The starting design was a nanobody bound to a TPM domain-containing protein from an unclassified member of Candidatus Omnitrophota. Its CDR3 loop lay along a target strand and reached the neighboring helices, with CDR2 touching nearby. All structures and changes in binding described here were computed, not measured.

Target: MKIVRSSEPVLFFSKKEKEKILHAIEAAEGKTSGEIRVHLERKVKDDIMAHAKEVFERMGMAKTERRNGVLIFMGVKSKRFVVIGDQGIHEQVPAGFWDEVVSEMTSCFRRDEFAEGLSRGILKIGEQLAQIFPHEVGDVNELSDGISYS

Starting nanobody: QVQLVESGGGSVQAGGSLRLSCAASGSTLSSYSIGWFRQAPGKEREGVAALYGSSGRTYYANSVKGRFTVSLDNAKNTVYLQMNSLKPEDTALYYCAALGYYDDGRYIALSDPYWGQGTQVTVSA

Modelled complex:
């Protein structure tokens, strides 16, 4: 089934799809002290890596105590994405971990299952982070939303 | 944007060796994670080996572990795949790809890897 999607980031996902993605973030963050965020961008600049890094910094993602933030940055027009793992994570995940996450998400995206792909990627990241940065008693949700738009 | 060109493929008898090269232009390879992939006729492309970051961490598929070695020559801006003890099952079109980018200790994994055009490896019994 083909789904016609808006080019406006706030409208790209339905309410139900947003709830699915947010639920995945909550589930993952319940297991780890790591922070996972999704950012939807209308139009990606020519250099997606530089653009995603700018957003990562603007969101304060580099300011976590353990440098354990993860950003999934997606352009809604191109449907291209990158996954950024901060320096506290990268050296501790198994070799090939990020490629597996990207591959699973890409497989879903090729079927127009964007919310499912994001949800699976988020949960896979959460499982790995739970092993490295387990959830601590007293951890609070410091961010009001797990999805941002611009 | 990085451009990748593979070379070094050819025909070899089982038990032989080949070294594949992945030469880059437009960017330095030391800032990327580089993967080697292969695709045999009628099969899906599969990951074979990868070199991750400045730490030199590597990945090898179980089917090639102990026989294949990936390495980087920074001066030549080239990644190598040394293939020893080759088997007929290793016959495939081999590709290199830039899978992700290192920036200030962070890893940026790409949904759209930068692929080379491939080099053929044929291993006869």

Residues are numbered sequentially along each chain, not by an antibody scheme.

The first design was Gly105Met/Leu110Lys. In the binder's CDR3, Gly105 had grazed target Asp86, Gln87 and His90, while Leu110 rested on target Met49. The pair brought a large predicted loss. No reliable pose emerged, so either the added bulk or a charge placed in a hydrophobic contact could have been responsible.

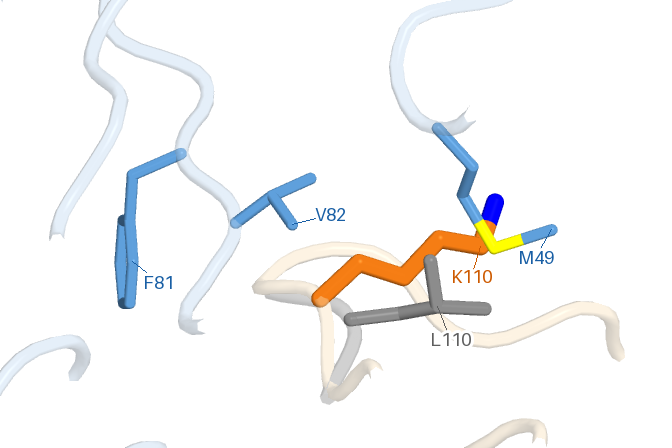
Leu110Lys is shown with target Met49, Phe81 and Val82, with the old side chain gray, the new one orange and the target blue. In every panel, a dashed line is a polar contact in that particular model; only those that persist from model to model count as bonds in the text.

Next came Tyr52Trp/Tyr107Arg. Binder Tyr52, in CDR2, had touched target Ala95, Gly96 and Asp99, hydrogen bonding to the last. Binder Tyr107 had paired with the backbone of target Gly85 and lain against His90 and Trp98. The calculation disfavored this design. The pose shifted, Trp52 kept only its packing on Asp99, and Arg107 formed a salt bridge with target Glu57 but approached the similarly charged Arg67. Losing the aromatic packing may have mattered, though the mutations were not separated.

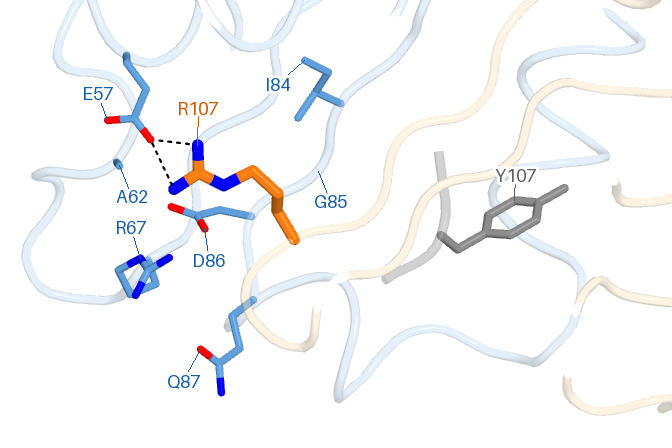
Tyr107Arg is shown near target Glu57, Arg67, Ile84 and Asp86, with the old binder laid onto the new pose.

Asp104Pro replaced a CDR3 residue that had only brushed target Gln87. It came out far behind in the prediction, with no dependable pose. The slight original contact did not explain this; proline's restricted backbone may have been incompatible with the loop's shape.

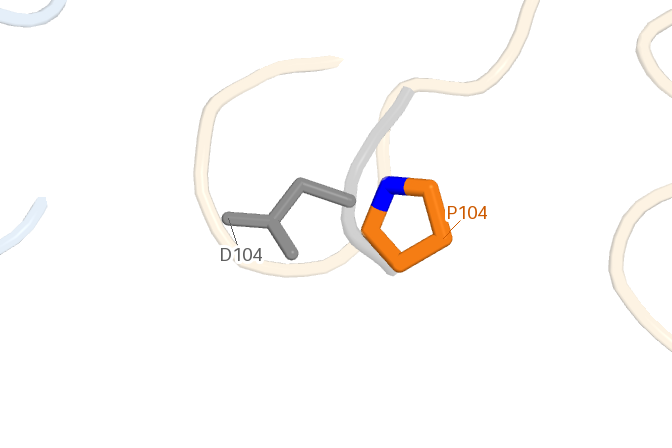
Asp104Pro is shown with the variant laid onto the earlier pose and no target residue close enough to be drawn.

Arg106Leu changed a binder residue that had packed against target Phe56, Ile84 and Asp86 and formed a salt bridge with Glu57, while lying near the positive Lys53 and Arg67. The result was a predicted gain, and it became the running best. Leucine kept the packing and added Lys53. Binder Asp104 gained a salt bridge to that lysine, and binder Gly105 a backbone hydrogen bond to target Gln87. Relief of charge repulsion in a partly hydrophobic site probably outweighed the lost Glu57 bridge.

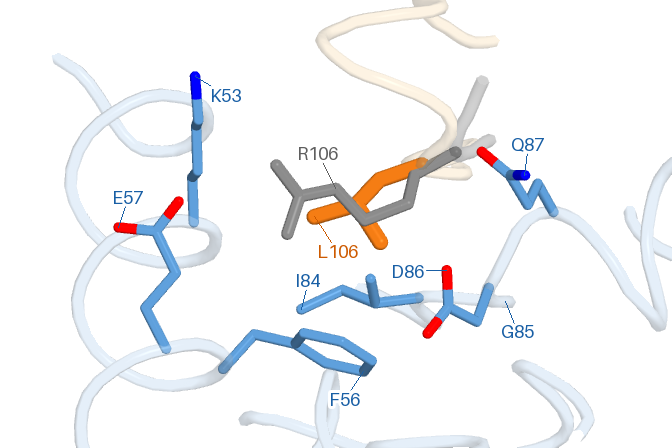
Arg106Leu is shown among target residues including Lys53, Phe56, Glu57, Ile84 and Asp86.

On this background, Asp104Gln/Ala109Met altered the binder aspartate now paired with target Lys53 and an alanine whose backbone bonded to target Val83. By the model, it was much less likely to bind. Gln104 reduced the salt bridge to a hydrogen bond, while Met109 kept the backbone bond and pressed against target Trp98, Asp99 and Val102. Weaker charge pairing or crowding could have accounted for the loss.

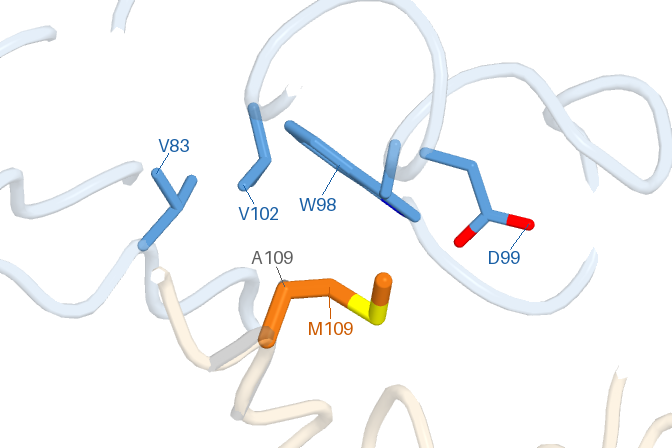
Ala109Met is shown with target Val83, Trp98, Asp99 and Val102.

In Tyr101Gln/Asp103Ser, the binder gave up a tyrosine resting on target Met49 and an aspartate forming a salt bridge with target Lys53. This design outperformed the running best in silico and replaced it. Gln101 still touched Met49, Ser103 hydrogen bonded to Lys53, and binder Ile108 gained contact with that lysine. Since binder Asp104 retained its salt bridge, a second acid may have been unnecessary, but neither mutation could be credited alone.

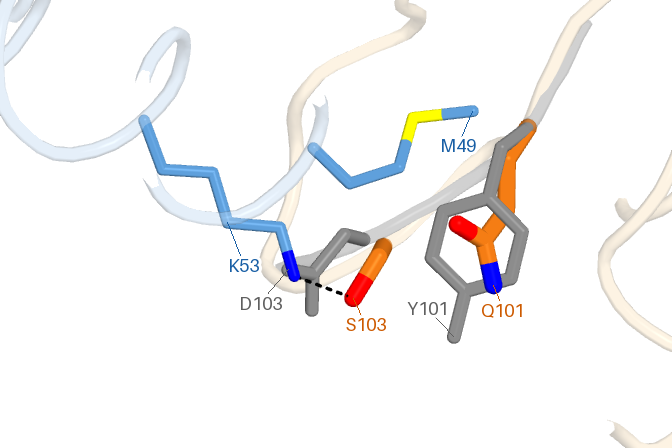
Tyr101Gln and Asp103Ser are shown with target Met49 and Lys53.

Asp112Pro removed the binder carboxylate paired with target Arg80. The calculation strongly disfavored it. Proline still touched Arg80 but could not balance its charge, and binder Ser111 lost a hydrogen bond to the backbone of target Phe81. Both the missing charge and a constrained backbone probably hurt this end of the paired strand.

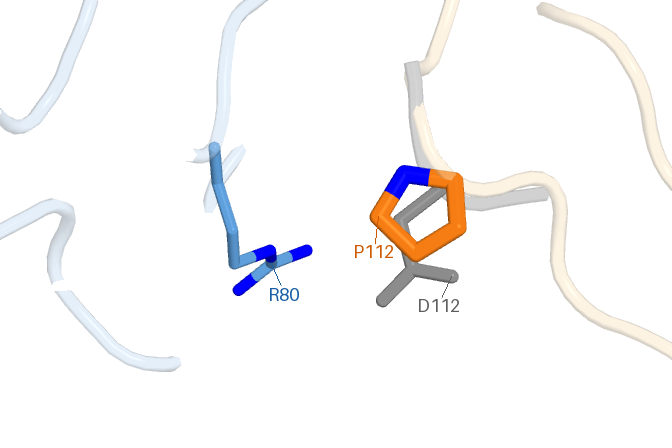
Asp112Pro is shown beside target Arg80.

Ala109Phe put a ring on the binder residue backbone-bonded to target Val83. A large predicted loss followed. The bond survived and Phe109 packed on target Trp98, but binder Tyr107 lost its own contact with that tryptophan. The ring seemed to compete for space that the binder already used.

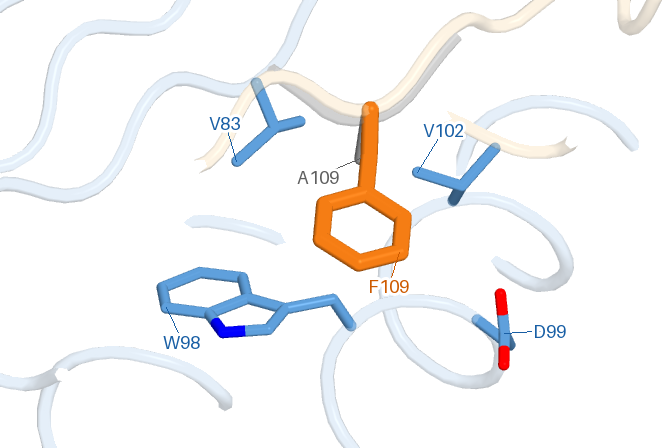
Ala109Phe is shown with target Val83, Trp98, Asp99 and Val102.

Gln101Thr shortened the binder side chain lying against target Met49. It came out behind the running best in the prediction. Threonine also touched Met49, so the contacts offered no clear explanation.

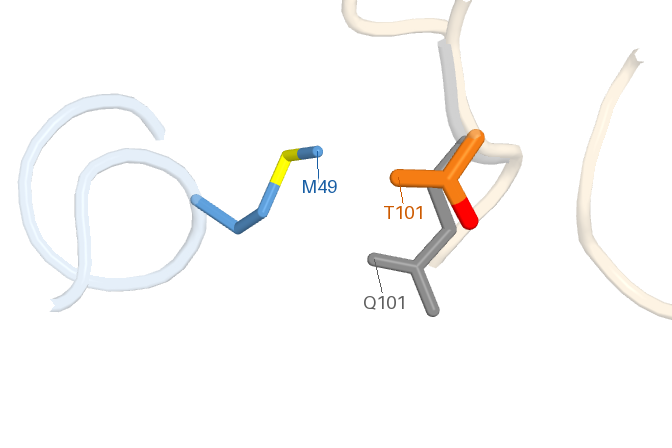
Gln101Thr is shown beside target Met49.

The next design, Tyr102Thr/Gly105Leu, changed the binder ring packed on target His90 and the glycine bonded to the backbone of target Gln87. It underperformed in silico. Thr102 scarcely reached His90, and although Leu105 kept the backbone bond and added packing on Gln87, binder Ile108 lost contact with target Ala52 and Lys53. Either losing the ring or stiffening the loop could have loosened the fit.

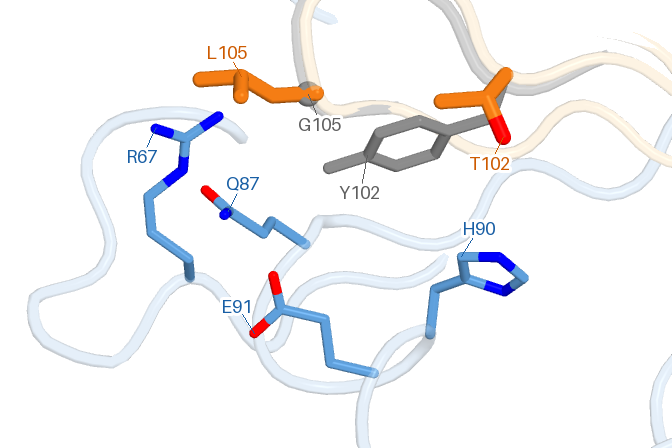
Tyr102Thr and Gly105Leu are shown with target Arg67, Gln87, His90 and Glu91.

Leu110Met exchanged hydrophobic side chains where the binder met target Ile48 and Met49. The model rated it less likely to bind. Methionine touched the same residues, leaving the cause uncertain; branched, less flexible leucine may simply have fitted better.

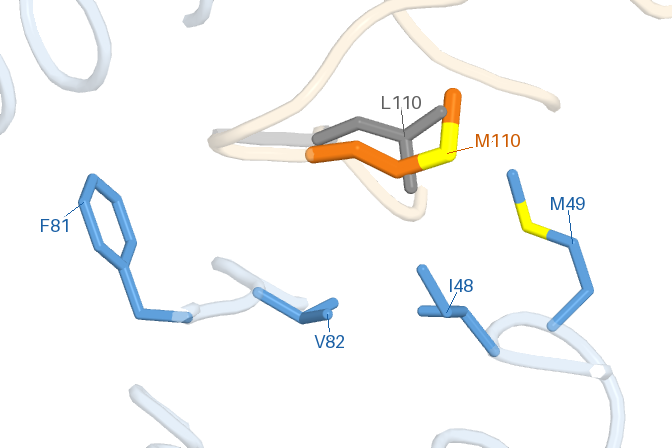
Leu110Met is shown with target Ile48, Met49, Phe81 and Val82.

Ala109Met was then made alone, at the binder position paired with target Val83. It fell far behind in the prediction. Methionine again kept the backbone bond and reached target Trp98, Asp99 and Val102, while binder Ile108 lost contact with target Val82. This mutation could therefore have explained the earlier Asp104Gln/Ala109Met result by itself. As with phenylalanine, a large side chain probably kept the neighboring residues from seating well.

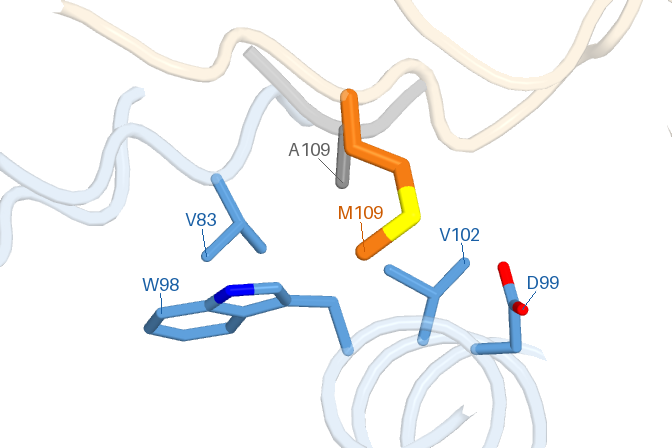
Ala109Met, as a single mutation, is shown with target Val83, Trp98, Asp99 and Val102.

Leu106Phe enlarged the binder residue nestled among target Lys53, Phe56, Ile84 and Asp86. It gave a predicted loss. The ring added contacts with target Glu57 and Ala62, but binder Ile108 lost target Ala52, and binder Arg57 lost its hydrogen bond to the backbone of target Val93. The site apparently suited a medium-sized hydrophobic group better than a ring or a positive charge.

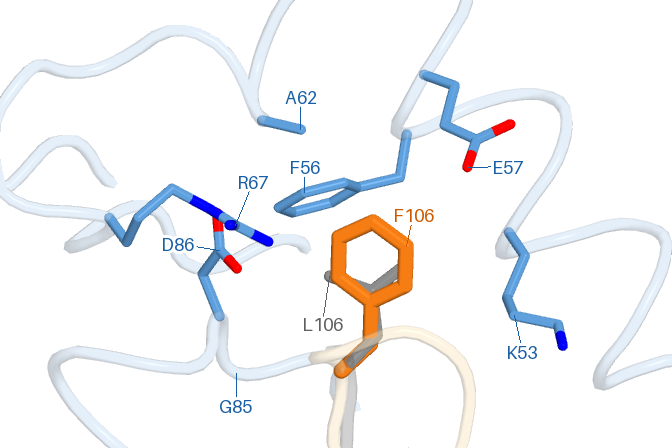
Leu106Phe is shown among target residues including Lys53, Phe56, Glu57, Ala62 and Asp86.

In CDR2, Arg57Ser shortened the binder residue that bonded to the backbone of target Val93 and packed on Ala95. The calculation favored it, making it the running best. Serine hardly touched Ala95, and binder Tyr52 lost its hydrogen bond to target Asp99. However, binder Leu99 now packed on Asp99, and binder Ala109 on target Trp98. Removing the long arginine may have let CDR3 settle closer to this helix.

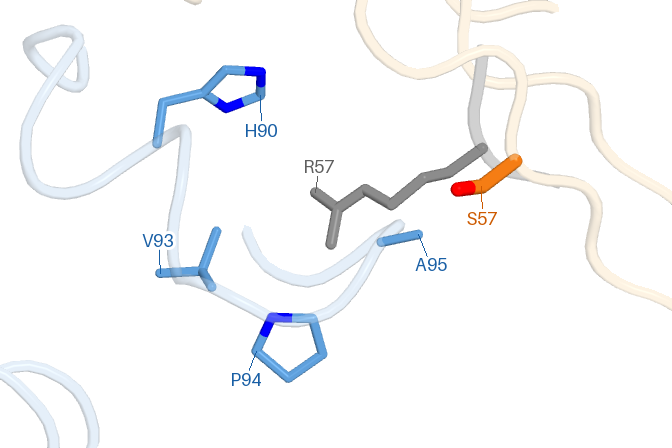
Arg57Ser is shown with target His90, Val93, Pro94 and Ala95.

Ser111Trp replaced a binder serine that packed on target Phe81 and bonded to its backbone through both main chain and side chain. The design underperformed badly in silico. Tryptophan kept the main-chain bond, spread over target Lys79, Arg80, Phe81, Thr106 and Phe109, and hydrogen bonded to Thr106. Yet the serine's side-chain bond was gone, as were the binder's Asp112 salt bridge to target Arg80 and its Ala109 contact with target Trp98. The bulky ring probably displaced its neighbors.

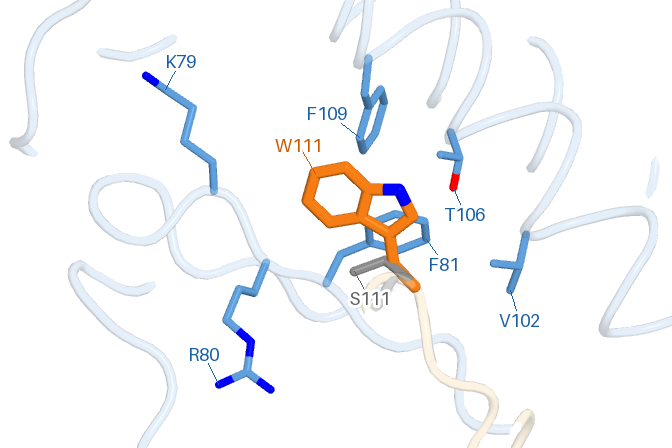
Ser111Trp is shown with target Lys79, Arg80, Phe81, Val102, Thr106 and Phe109.

The best design overall carried Arg57Ser/Tyr101Gln/Asp103Ser/Arg106Leu. It came out far ahead of the start in the prediction, with a confidently modelled interface.

Final nanobody: QVQLVESGGGSVQAGGSLRLSCAASGSTLSSYSIGWFRQAPGKEREGVAALYGSSGSTYYANSVKGRFTVSLDNAKNTVYLQMNSLKPEDTALYYCAALGQYSDGLYIALSDPYWGQGTQVTVSA

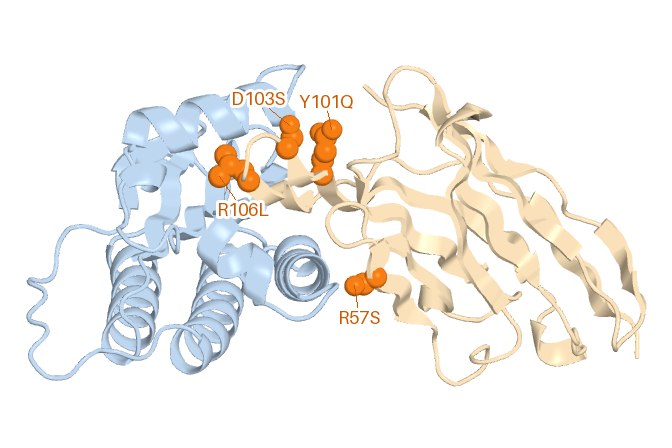
The final complex is shown with the target pale blue, the binder pale orange and the side chains that differ from the start as orange spheres.

For this target, the predictions favored a CDR3 that paired like a strand, with the backbones of binder residues 105, 107, 109 and 111 bonded to target Gln87, Gly85, Val83 and Phe81. Along it, they favored small side chains at binder positions 109 and 111, leucine at 106 against target Phe56 and Ile84, and leucine at 110 against target Met49. Binder Ile108, never varied, packed between the target's strand and helix. The preferred design also kept Gly105 and the tyrosines at 102 and 107 against target His90, although these were only changed in paired mutations.

Around this core, the calculations favored binder aspartates at 104 and 112 facing target Lys53 and Arg80, Gln101 together with Ser103, and a short serine at 57. They argued against a positive charge at 106, proline at 104 or 112, and added bulk at 109 or 111, where larger side chains touched more of the target but were predicted to bind much less well.